The target was a rhodanese-like domain-containing protein from a Gammaproteobacteria bacterium.

Target sequence: MTSRLNAYWPRLAGLFLLGVIGFAAHAGEEGESPPSVEGATTIDIPEAQRLHAAGVKFIDVRNPRLFARRHVPGAIHLNLTDDFNLANLSATVGKDEPFVIYCSGITCSRSSDAAAWAVEWGFSQVKYFREGMAGWRDAGLPMVTSDD

Starting antibody Fv, with heavy (HC) and light (LC) chains each numbered sequentially: VH: QVQLVQSGAEVKKPGSSVKVSCKASGGTNSGYVVGWVRQAPGQGLEWVGSVTTIISLTNYARKFQGRVTITADKSSNIAYMELTSLRFEDTAVYYCARAGDPGSLDSPSGYKRAMDVWGQGTTVTVSS VL: QSALTQPPSASGSPGQSVTISCTGTYNDDDDDNYVSWYQQHAGKVPKLMIFEVSKRPSGVPDRFSGSKSGNTASLTVSGLQAEDEADYYCSSTRGISFRLVFGGGTKLTVL

All structures and binding effects were predicted computationally, not measured.

Step 1 changed L to V at HC position 57 and L to Y at HC position 105. HC L57 had grazed target D113, and the HC L105 backbone had hydrogen-bonded to target W121. The predicted outcome was a gain of affinity, and this variant replaced the starting design as the reference. In a shifted pose, the valine lightly touched target A116 and the tyrosine target W117 and W121. These faint contacts did not explain the gain.

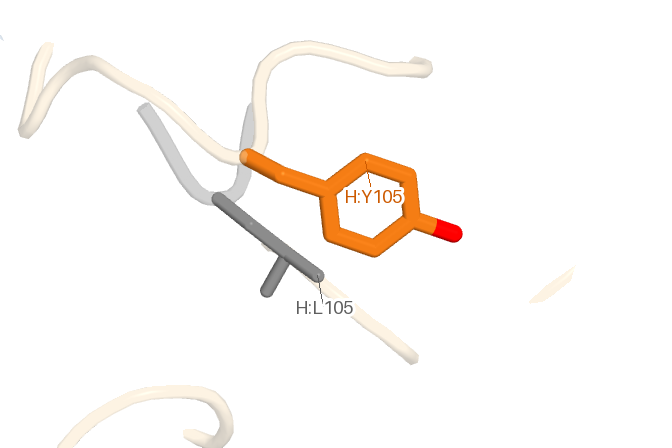
L to Y at HC position 105, with the old side chain gray and the new one orange; target residues, blue in close-ups, were too distant to draw. Here and below, any dashes link polar atoms that lie close in one sampled model; the description keeps to bonds found in a majority of the models.

Step 2 changed I to W at HC position 55, D to Y at HC position 106 and I to W at LC position 96. HC I55 had packed against target A116, W117 and E120, HC D106 had paired backbones with target L86, and LC I96 had rested on target L80 and D113. The variant was predicted to bind far less tightly than the reference and was discarded. No reliable pose emerged, perhaps because three bulky aromatics crowded the interface.

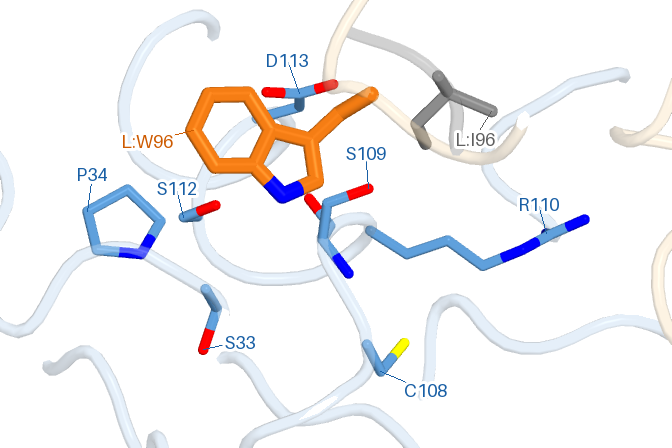
I to W at LC position 96, overlaid on the earlier pose, with target S109, R110 and D113.

Step 3 changed I to S at HC position 54, Y to R at HC position 111 and I to F at LC position 96. The old residues had, respectively, packed against target W117 and E120, brushed D113 and W117, and rested on L80 and D113. Carrying these mutations, the binder was expected to attach less firmly, and the reference stood. The pose moved, with the serine retaining target W117, the arginine grazing T81 and the phenylalanine skimming S109 and D113. Reduced aliphatic packing was a plausible cause.

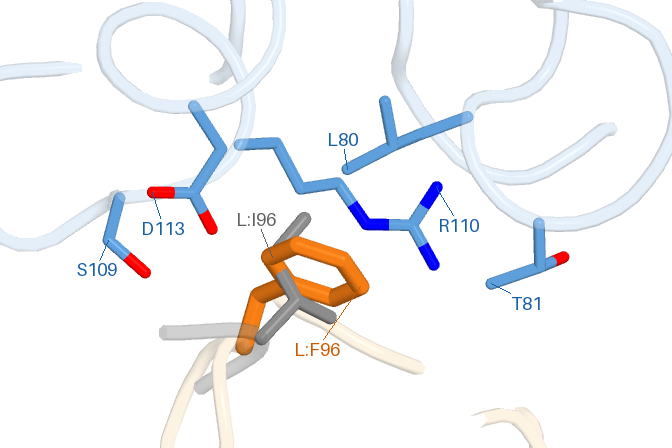
I to F at LC position 96, with target L80, S109 and D113.

Step 4 changed I to F at HC position 55 and S to D at HC position 107. The isoleucine had lain against target A116, W117 and E120, and the serine had brushed target F84, N85, W117 and W121. The pair appeared to leave computed affinity much lower and was dropped. The binder could not be placed reliably. A ring may have fitted poorly against the target helix, or a carboxylate against the aromatic patch.

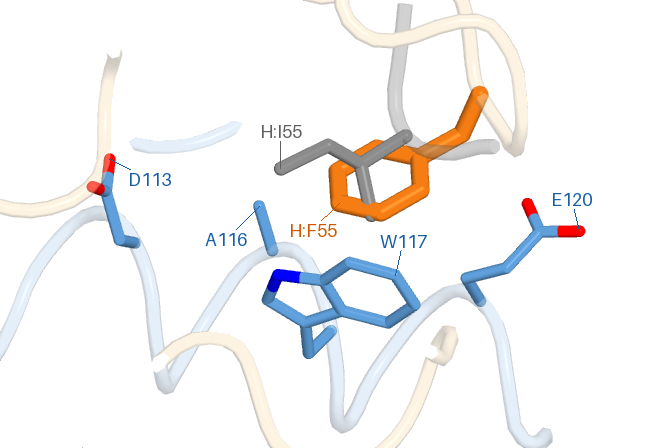
I to F at HC position 55, overlaid on the earlier pose, with target A116, W117 and E120.

Step 5 changed I to R at HC position 54, K to Q at HC position 112 and S to A at LC position 97. The isoleucine had contacted target W117 and E120, the lysine had touched target T81 and salt-bridged D82, and the serine had hydrogen-bonded to target D113. The prediction was a large loss of affinity, so the reference was retained. No dependable pose resulted, though removing side-chain partners for both target aspartates may have contributed.

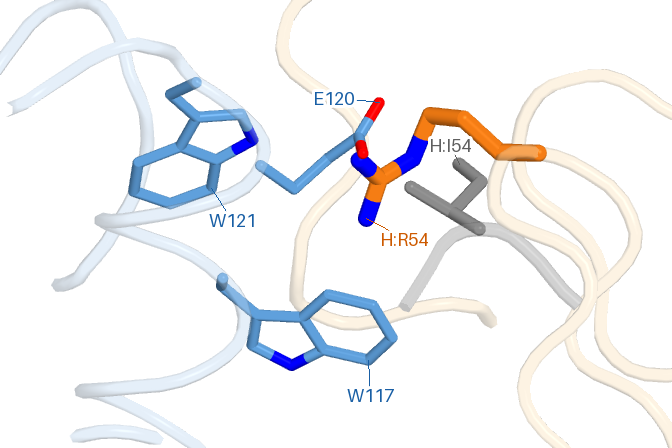
I to R at HC position 54, with target W117, E120 and W121.

Step 6 changed D to T at LC position 30, which had packed against target C108. This variant bound less tightly than the reference in the model and was set aside. The pose shifted and the threonine found no lasting partner, suggesting that the aspartate had helped seat its loop in this reference.

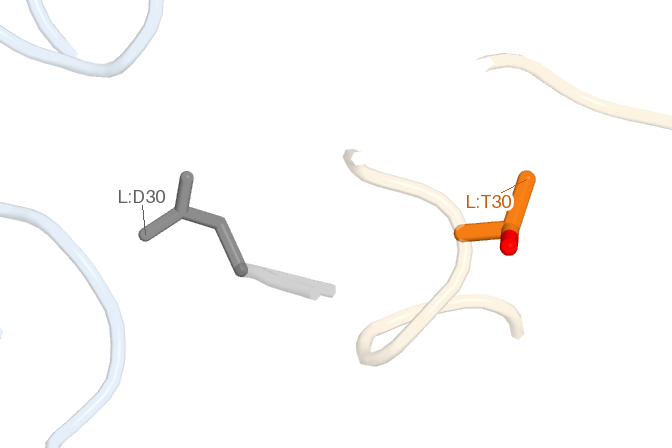
D to T at LC position 30, with the old binder overlaid on the new pose and no target residue near enough to draw.

Step 7 changed P to L at HC position 108 and Y to D at HC position 111. The proline had nestled against target F84, W117 and W121, while the tyrosine had grazed target D113 and W117. With both mutations, the binder was predicted to attach far less firmly, and neither was kept. Its placement was uncertain. Losing proline may have loosened the loop, and target D113 may have repelled the new aspartate.

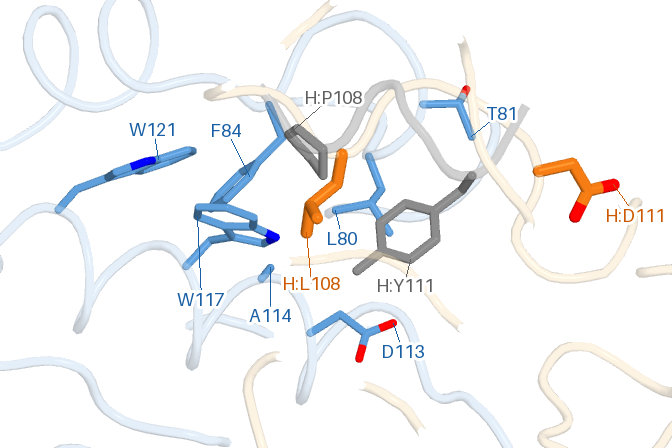
P to L at HC position 108 and Y to D at HC position 111, with target F84, D113, W117 and W121.

Step 8 changed P to W at HC position 108, K to S at HC position 112 and D to H at LC position 30. The old residues had engaged the target's aromatic patch, its T81 and D82, and its C108, respectively. These mutations seemed to leave modelled affinity lower, and the reference stayed. No trustworthy pose was obtained; the lost proline and salt bridge were both possible causes.

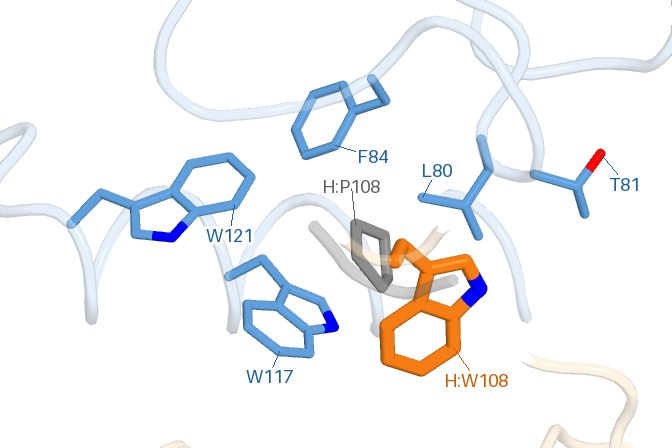
P to W at HC position 108, overlaid on the earlier pose, with target F84, W117 and W121.

Step 9 changed P to T at HC position 108 and D to Q at LC position 28. The proline had contacted target F84, W117 and W121, whereas the aspartate had lacked a steady partner. The computed outcome was a large loss of affinity, and the variant was rejected. The pose was unresolved, as in each replacement of this proline, hinting that its compact, rigid ring mattered, although it was never mutated alone.

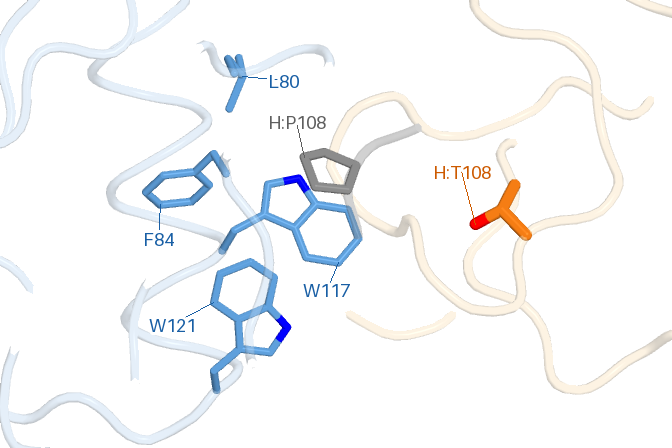
P to T at HC position 108, overlaid on the earlier pose, with target L80, F84, W117 and W121.

Step 10 changed A to N at HC position 99, G to I at HC position 103 and I to L at LC position 96. Only LC I96 had made steady contact, with target L80 and D113. The variant was predicted to bind more tightly and became the reference. HC N99 made no stable contact, HC I103 packed against target W117, and LC L96 kept the earlier packing while adding a backbone hydrogen bond to target D113. As the pose shifted, HC S109 reached target T81, LC R94 hydrogen-bonded to the target T107 backbone, and HC P108 left target F84. Better hydrophobic cover of W117 and the added hydrogen bonds probably contributed.

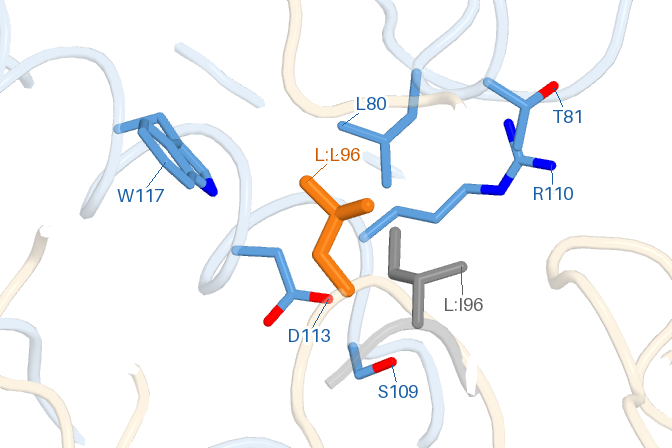
I to L at LC position 96, with target L80, D113 and W117.

Step 11 changed Y to L at HC position 105 and L to I at LC position 96, restoring both starting residues. By then, HC Y105 had both packed against and hydrogen-bonded to target E120 and W121, and LC L96 had held target L80 and D113. Carrying the reversions, the binder was expected to attach less firmly, so they were dropped. In the altered pose, HC L105 kept only its backbone bond to target W121, and LC I96 still packed but lacked the bond to target D113. Either loss could have been responsible.

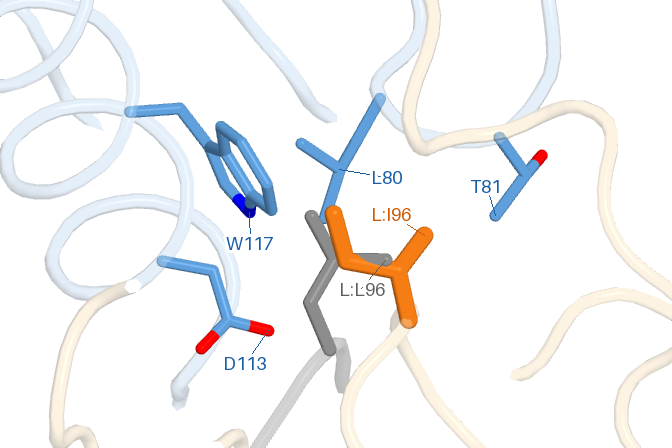
L to I at LC position 96, with target L80, T81, D113 and W117.

Step 12 changed S to N at HC position 107, which had only brushed target N85. The mutation appeared to leave predicted affinity higher and entered the reference. The asparagine packed against target N85, presumably because its longer amide side chain closed a gap. An accompanying shift brought a salt bridge from HC R62 to target E29 and a hydrogen bond from LC R99 to target S109.

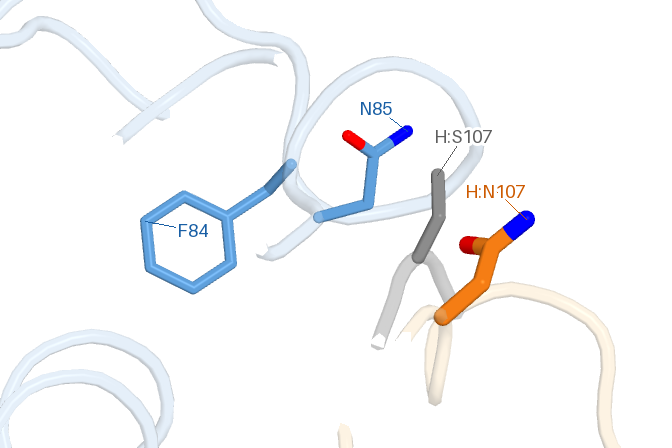
S to N at HC position 107, with target F84 and N85.

Step 13 changed V to F at HC position 57, Y to H at LC position 34 and L to H at LC position 96. The old residues had, in turn, grazed target A116, rested on T81, and engaged L80 and D113. The predicted result was a loss of affinity, leaving the reference in place. HC F57 packed against target A116 and LC H96 preserved the leucine's contacts, but LC H34 lost target T81. The pose moved, HC R62 and LC R99 traded their bonds for other contacts, and HC Y105 lost a hydrogen bond to target E120. These losses may have outweighed the added packing.

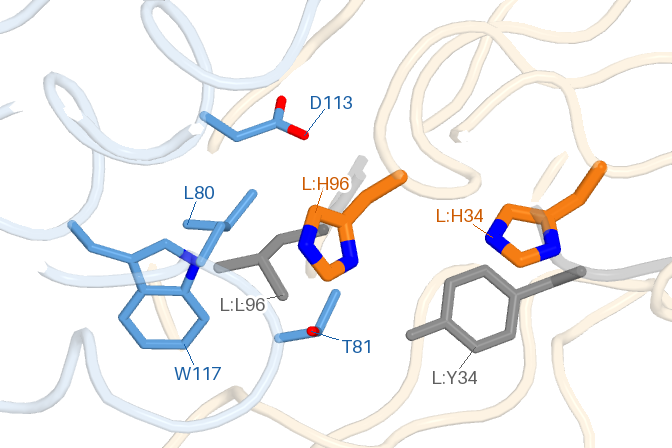
L to H at LC position 96 and Y to H at LC position 34, with target L80, T81 and D113.

Step 14 changed N to Q at HC position 107 and D to Q at LC position 28. The former had packed against target N85 and the latter had skimmed target T107. As modelled, the variant bound about as tightly as the reference, which was kept. HC Q107 still met target N85, suggesting that either amide served. In a shifted pose, LC Q28 brushed target N63, R65 and L66, while LC D29 and R99 gained contacts without evident net benefit.

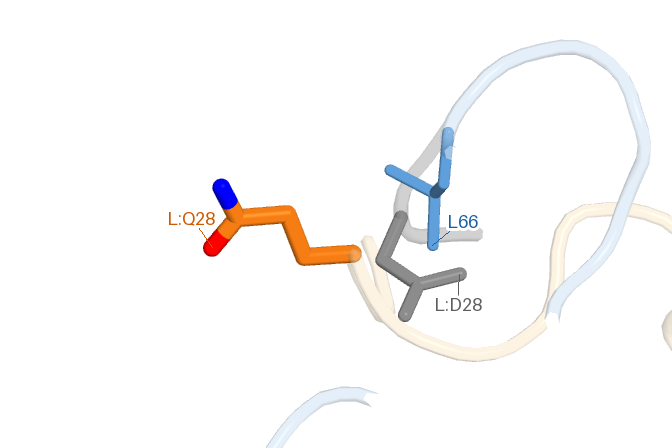
D to Q at LC position 28 near target L66, with the old binder overlaid on the new pose.

Step 15 changed D to P at LC position 28 and D to V at LC position 30. The first had grazed target T107 and the second had salt-bridged target R110. With this pair, the binder was predicted to attach with roughly equal firmness, and the reference was unchanged. The proline lightly touched target L66 and the valine target R110. As the pose moved, HC R62 lost its bridge to target E29 and LC R99 packed against target S109. Both salt bridges were apparently dispensable here, or their loss was offset.

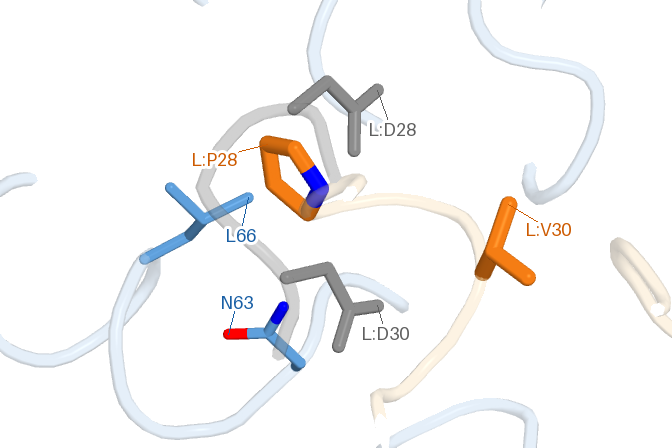
D to V at LC position 30 and D to P at LC position 28 near target N63 and L66, with the old binder overlaid on the new pose.

Step 16 changed G to N at HC position 31 and T to V at HC position 53, neither of which had steadily contacted the target. The pair seemed to leave computed affinity higher and was adopted. Neither new residue made lasting contact, but the pose shifted and LC D30 packed against target C108. Any benefit was probably indirect, perhaps through loop conformation.

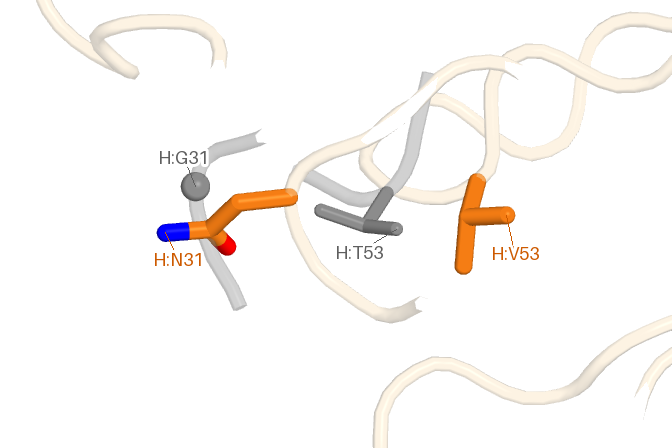
T to V at HC position 53 and G to N at HC position 31, with no target residue near enough to draw.

The best design combined the mutations of steps 1, 10, 12 and 16 and was predicted, with a confident interface, to bind far more tightly than the start: VH: QVQLVQSGAEVKKPGSSVKVSCKASGGTNSNYVVGWVRQAPGQGLEWVGSVTVIISVTNYARKFQGRVTITADKSSNIAYMELTSLRFEDTAVYYCARNGDPISYDNPSGYKRAMDVWGQGTTVTVSS VL: QSALTQPPSASGSPGQSVTISCTGTYNDDDDDNYVSWYQQHAGKVPKLMIFEVSKRPSGVPDRFSGSKSGNTASLTVSGLQAEDEADYYCSSTRGLSFRLVFGGGTKLTVL

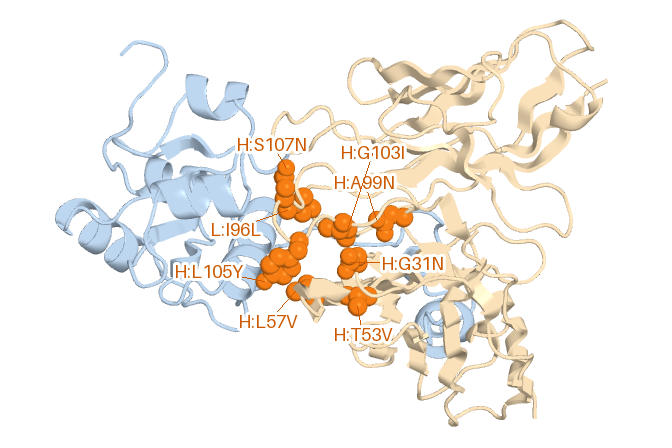
The final complex, with the target pale blue, the binder pale orange and side chains differing from the start as orange spheres.

Overall, the predictions favored covering target W117, E120 and W121 with isoleucines at HC 54, 55 and 103, a hydrogen-bonding tyrosine at HC 105 and proline at HC 108. Alongside, HC D106 paired backbones with target L86, and an amide at HC 107 suited target N85. In the LC, the preferred arrangement placed L96 on target L80 and D113, the S97 backbone on D113, and Y34 on target T81. LC 28 appeared tolerant, whereas the value of LC D30 seemed to depend on context. The predictions disfavored variants that replaced HC P108 or K112, made HC 54 polar, or put aromatic rings at HC 55 or LC 96, although all these mutations were tested only in combination.